# Substitutions in a minibinder against a Rhizobium acetyltransferase

A strand-borne tyrosine marked the binding site on this Rhizobium acetyltransferase, offering both an aromatic face and a hydrogen-bonding hydroxyl. No binder was made or assayed; all structures and outcomes are predictions.

Target sequence: MSFLRSGREERRLASFLAVVDDEIAGSVSCQLHQSPFPEVIRPEQRLHGYIWSVYVAEAFRRRDIALALTNRAVDYLKSIGCTTAVIHASDAGEPVYRSVGFELAKEMRLKFPAK

Starting binder, 75 residues: GKRMRIEENAEAVMFAHIMSFAESFLENKDKYDFDPELSAEKMQKAADDFFKKTKDERLKKSVAKVMKKVLKALQ

Computed backbone of the complex, before any changes:
């Protein structure tokens, strides 16, 4: 697996840990979205940030950990100019993200059959 | 009381990857329809690379602990 090491600074990748009594309770990663944009939409008016790795250790499965991590990632994305934060939520994480202000958006998937 | 803090850490990406894979393996090992020994071997190789490159001992301790559980689950 490669994180496009030369592009890490361009995507403004940041990662954060939640620490409780010197134990690692969880982590989150976030970055700018690098994607083509429609020519009719101005880039500076639509800057997405992705939050893509919210992990909470089993021993610390509490909403306050996931919430704190998500808020920190959102604050970072705002600080670098993002106009939207995007997350692919698990069922367990969805109530936390709704409490932050995330709203569901449609994603439609077509799974190809295994060979 | 327990005190939580949030701190930035560049090594957290690989840490989260390994921890999430290992915990998912442990929760779903009886539902696997592929080679669990090969899966655990690949996780161990990723963990070994992580131990070599990572300086944060707290992260290494957590990964080592979960990898012990993975290896025991194969026995």

Below, residues belong to the binder unless assigned to the target. Initially, Arg5, Glu7 and Asn9 formed backbone hydrogen bonds with target Val19, Leu17 and Ser15, while Ile6 lay between that target strand and a helix. Phe15, Met19 and Glu23, on the binder's first helix, met target Tyr55. Arg58 and Leu59, on its third, rested against target Ile24.

## Trial 1: A12V, M14F, E23D, R58F

The A12V, M14F, E23D and R58F variant scored below the starting design. Val12 and Phe58 broadened their contacts, and position 14 made no steady ones. The shorter Asp23 lost the hydrogen bond to target Tyr55, which may have outweighed the added packing.

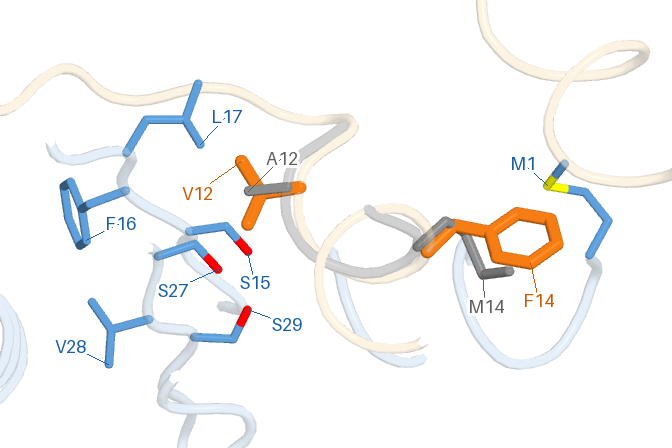
A12V and M14F near target Ser15 and Leu17, with old side chains gray, new ones orange and target residues blue. Here and below, any dashes link polar atoms that lie close in one sampled model; a bond that most other predictions lack is treated as absent in the text.

## Trial 2: R3H, E7K, E8L, F15Y

Together, R3H, E7K, E8L and F15Y were predicted to destabilize the complex greatly. Tyr15 added contacts with target Leu17 and Ser27. However, Lys7 and Arg5 stopped packing against target Val19, and Arg5 lost its salt bridge to target Asp22, suggesting a less secure strand.

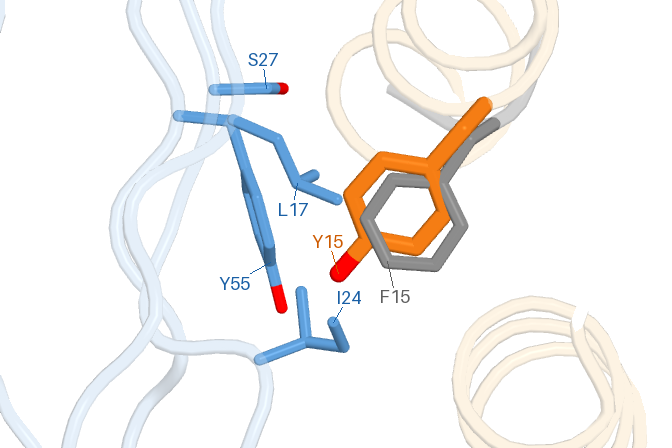
F15Y with target Leu17, Ile24, Ser27 and Tyr55.

## Trial 3: R5W, I6Y, A12Q, R58K

With R5W, I6Y, A12Q and R58K, the design was far inferior by the score. It could not be placed reliably on the target. Tyr6 may have been too bulky for the space Ile6 had occupied, although no substitution was isolated.

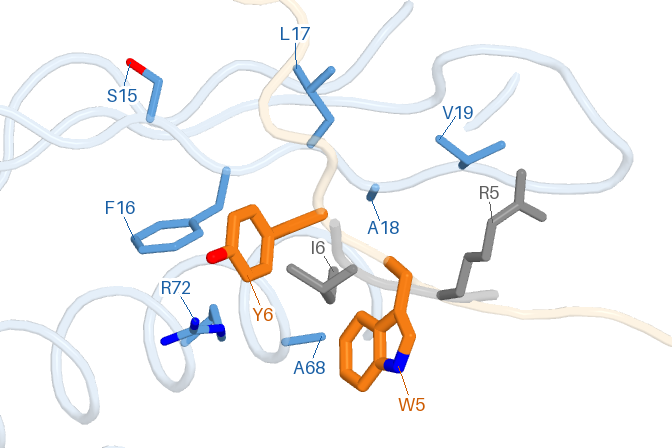
I6Y and R5W with target Phe16, Val19, Ala68 and Arg72.

## Trial 4: R5G, A12V, E23W, L59K

Combining R5G, A12V, E23W and L59K gave a design scoring far below the running best. Its binding mode was uncertain. Glycine could have loosened the paired strand, while Lys59 put a charge where leucine had covered target Leu17 and Ile24.

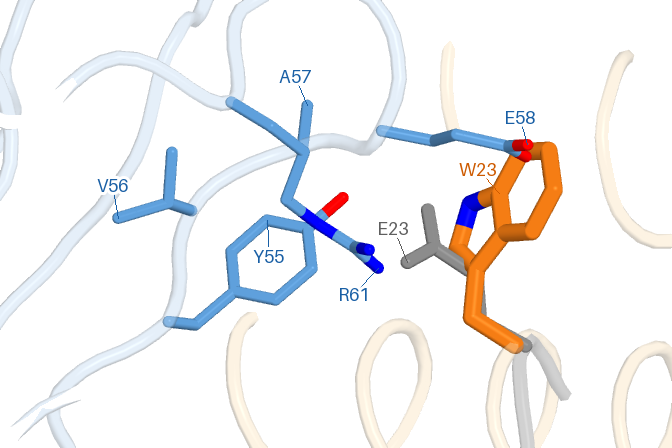
E23W, laid onto the earlier design's pose, near target Tyr55, Glu58 and Arg61.

## Trial 5: K2P, R5I, E23L, L59K

A large destabilization was predicted for K2P, R5I, E23L and L59K. Ile5 gave up the salt bridge to target Asp22, Leu23 the hydrogen bond to target Tyr55, and Lys59 the contact with target Leu17. The binder also shifted, separating Ile6 from target Ala68 and Leu69. Any of these losses could have contributed.

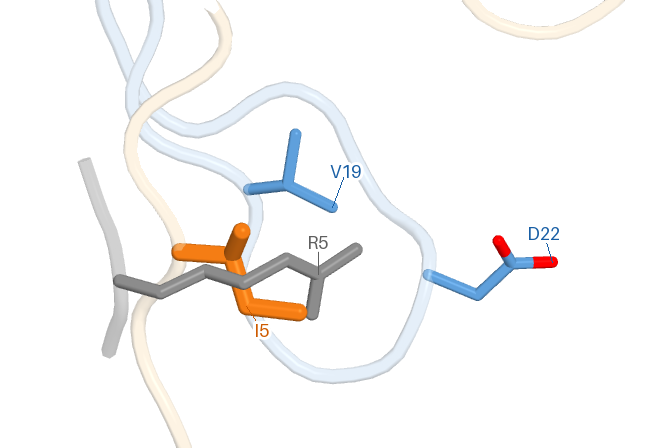
R5I with target Val19 and Asp22.

## Trial 6: E7Q, M14Q

The E7Q and M14Q pair was inferior by the score. Gln7 retained glutamate's backbone bond and packing, and position 14 still had no steady partner. Small contact changes at Met4 and Ile6 offered no clear explanation.

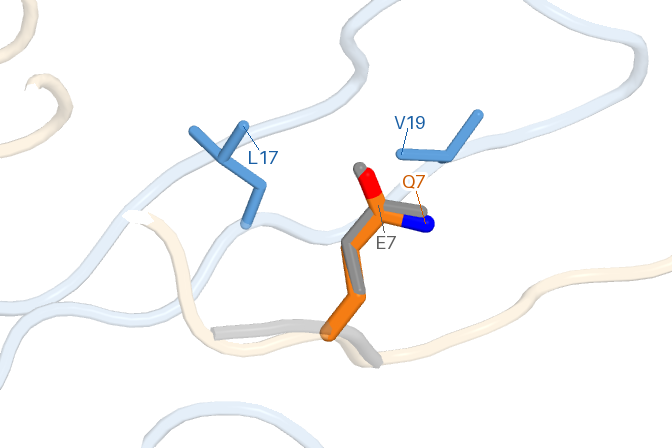
E7Q with target Leu17 and Val19.

## Trial 7: I6L, E7R, A12L, K53N

The design carrying I6L, E7R, A12L and K53N scored far below the running best. No dependable arrangement emerged. Leucine favors strands less than β-branched isoleucine does, and Leu12 might have crowded target Leu17, but both explanations remained conjecture.

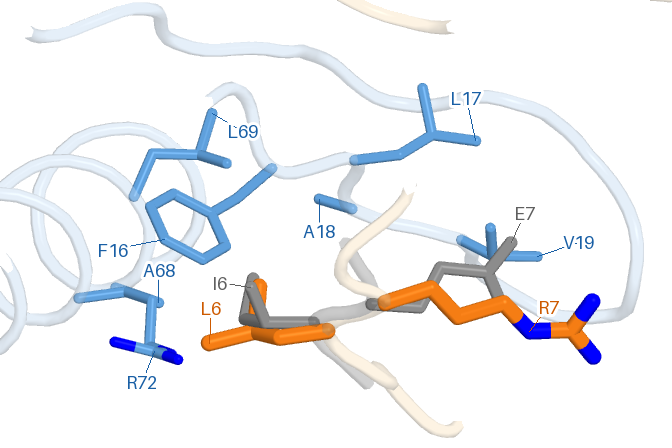
I6L and E7R with target Phe16, Leu17, Val19 and Arg72.

## Trial 8: A16G, K61R

A16G and K61R were predicted to stabilize the complex, and both entered the running best. Gly16, like alanine, only grazed target Ser27 and Tyr55; position 61 made no lasting contact. Nearby, Phe15 reached target Leu17 and His17 hydrogen-bonded to target Ser53. Removing a methyl group may have let the first helix settle, though neither substitution was tried alone.

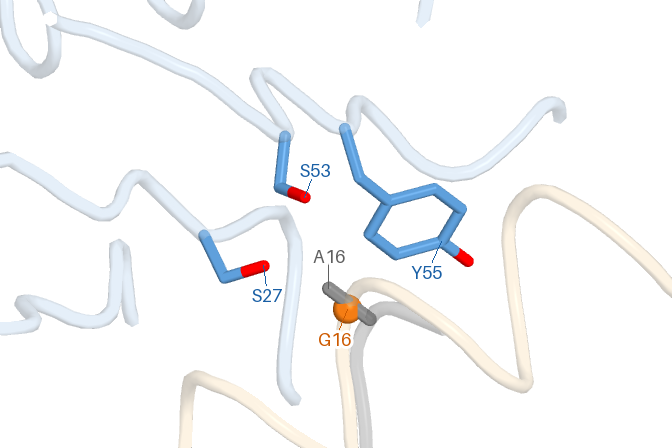
A16G with target Ser27, Ser53 and Tyr55.

## Trial 9: R3Y, M4R, E23F, R58L

Adding R3Y, M4R, E23F and R58L made the design far inferior by the score. Tyr3 gained backbone bonding to target Asp21, but Arg4 lost methionine's contact with target Ala68. Phe23 still touched target Tyr55, yet lacked glutamate's hydrogen bond to it and salt bridge to target Arg61, plausibly a costly exchange.

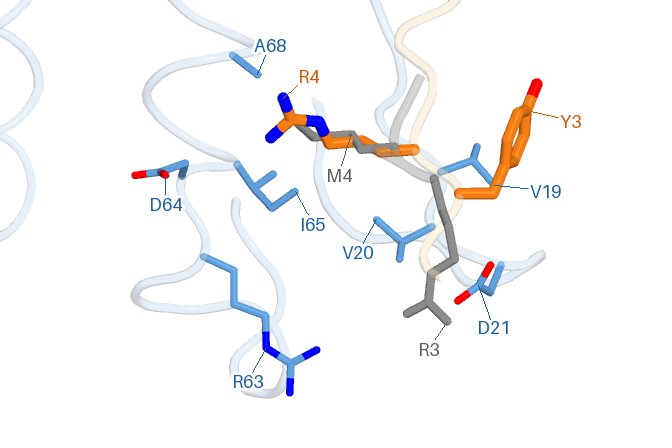
M4R and R3Y with target Val20, Asp21, Ile65 and Ala68.

## Trial 10: E7W, E8D, E23K, R58H

The set E7W, E8D, E23K and R58H scored far below the running best. Trp7 added packing against target Leu17, and Asp8 paired with target Arg8. Lys23, however, left target Tyr55 and brought a positive charge beside target Arg61, probably turning attraction into repulsion.

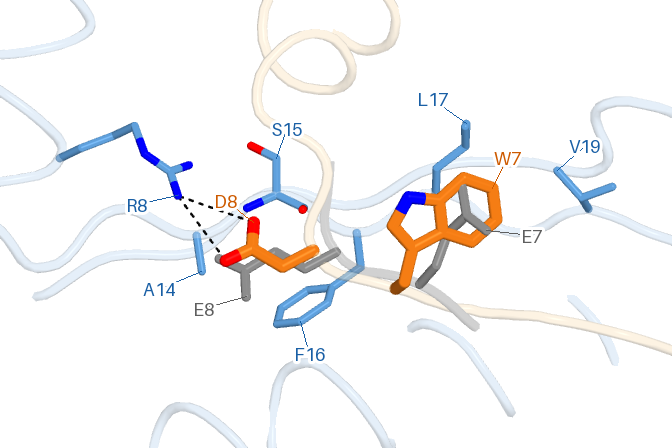
E7W and E8D with target Arg8, Phe16, Leu17 and Val19.

## Trial 11: I6V, V13P

I6V with V13P was predicted to destabilize the complex. The smaller Val6 no longer reached target Leu17 or Leu69, and Pro13 traded target Trp52 for target Ser15. Proline lacks an amide hydrogen and may also have disturbed the first helix.

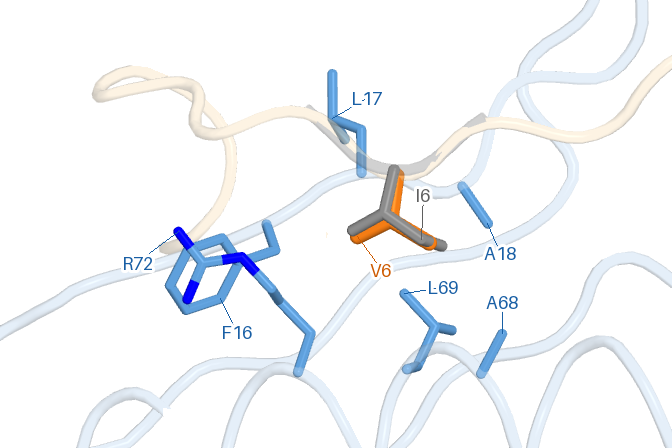
I6V with target Phe16, Leu17, Leu69 and Arg72.

## Trial 12: F15L, R58Q

By the score, the F15L and R58Q variant was far inferior. Leu15 touched target Ser27 instead of target Leu17, Ile24 and Tyr55, and Glu23 also lost its hold on that tyrosine. Gln58 kept its packing and bonded to the backbone of target Asp22, so the missing aromatic ring seemed the likelier cause.

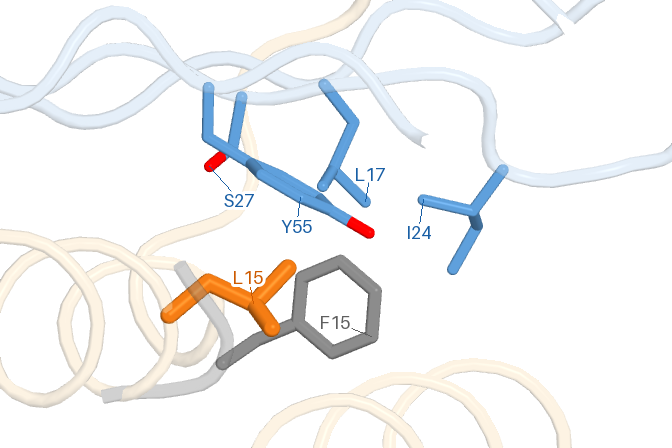
F15L with target Leu17, Ile24, Ser27 and Tyr55.

## Trial 13: I6Q, R58K

I6Q and R58K were predicted to destabilize the complex severely. Gln6 bonded to the backbone of target Ala68 but lost target Phe16, Leu17 and Leu69, while Lys58 gained a salt bridge to target Asp22. A polar amide probably suited the largely hydrophobic cleft poorly. Glu23 also lost its hydrogen bond to target Tyr55.

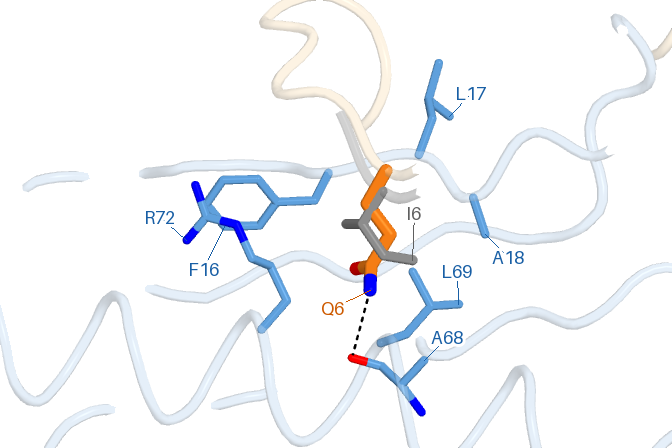
I6Q with target Phe16, Ala18, Ala68 and Arg72.

## Trial 14: R3I, A12F, V13F, R58Q

With R3I, A12F, V13F and R58Q, the binder scored far below the running best. Phe12 spread across target Ser15 to Leu17, and Phe13 added target Leu13 and Ser29. Meanwhile, Ile6, Glu7 and Asn9 each lost packing along the target strand, suggesting that the rings were accommodated at their neighbors' expense.

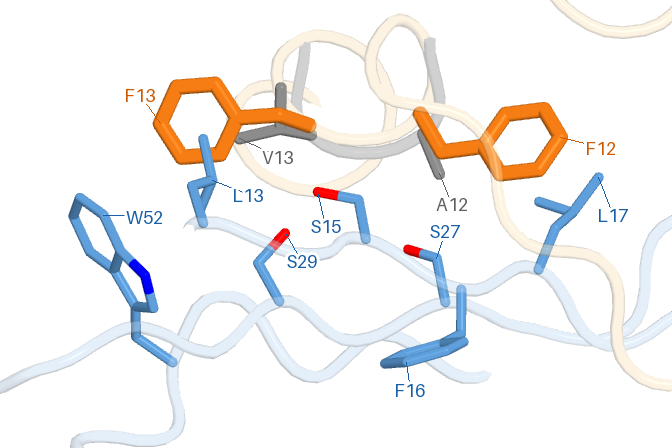
V13F and A12F with target Leu13, Phe16, Ser29 and Trp52.

## Trial 15: I6V, N9S, F15W, F21N

The combination of I6V, N9S, F15W and F21N was superior by the score, and all four were carried forward. Trp15 kept target Ile24 and Tyr55 and exchanged target Leu17 for target Gly26 and Ser27. Ser20 now met target Tyr55, and Glu23 bonded to the backbone of target Glu58.

Ser9 preserved asparagine's contacts, position 21 had no steady partner, and Val6 packed less widely than isoleucine. The broad indole may have suited the open surface at the target glycine, but its contribution was not isolated.

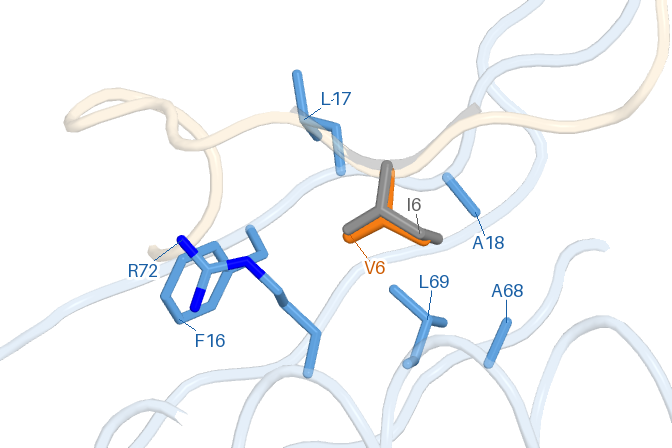
I6V with target Phe16, Ala68 and Arg72.

## Trial 16: E8P, L38E

E8P with L38E scored about level with the running best, and neither was retained. Pro8 lay against target Phe16 as glutamate had, and position 38, on the second helix, made no steady contact. Proline was perhaps tolerated because position 8 supplied no backbone bond to the target.

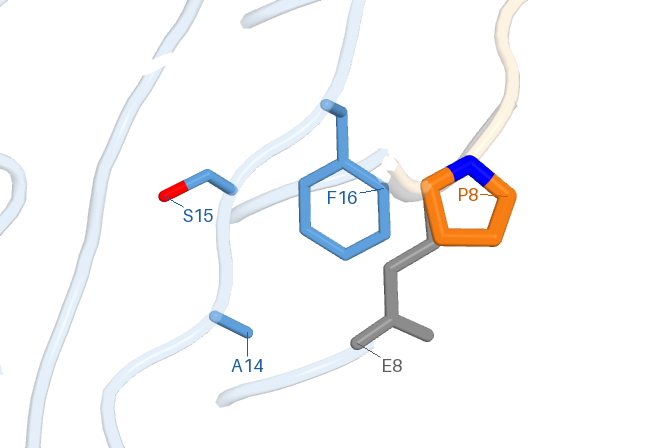
E8P with target Ala14, Ser15 and Phe16.

## Final design: I6V, N9S, F15W, A16G, F21N, K61R

The best design combined the substitutions of trials 8 and 15. It scored above the start, and its interface was predicted with confidence.

Final sequence: GKRMRVEESAEAVMWGHIMSNAESFLENKDKYDFDPELSAEKMQKAADDFFKKTKDERLKRSVAKVMKKVLKALQ

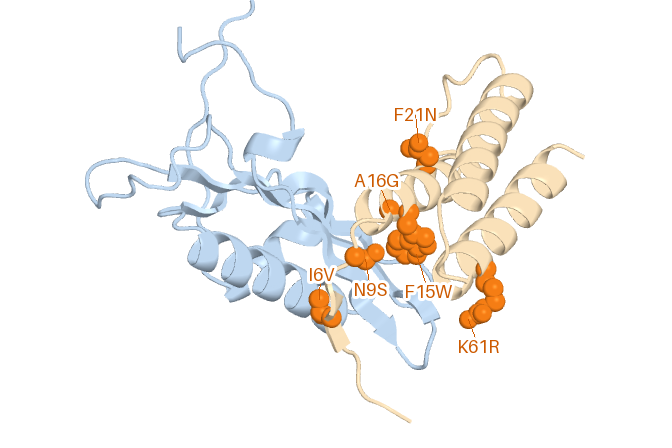
The final complex, with the target pale blue, the binder pale orange and side chains that differ from the start as orange spheres.

## What the predictions favored

The predictions favored backbone pairing from positions 5, 7 and 9 to the target strand, supported by methionine at 4 and a β-branched hydrophobic residue, isoleucine or valine, at 6. On the first helix, they favored small residues at 12 and 16, phenylalanine or tryptophan at 15, and glutamate at 23 to link target Tyr55 and Arg61. Glu27 also paired with target Arg61, while Arg58 and Leu59 covered target Ile24.

Changes to avoid, inferred only from combined substitutions, included polar or aromatic residues at 6, added bulk at 12, proline or phenylalanine at 13, leucine at 15, lysine at 59, and shorter, nonpolar or positive side chains at 23. Extra contacts often failed to compensate when strand packing or the hydrogen bond to target Tyr55 was lost.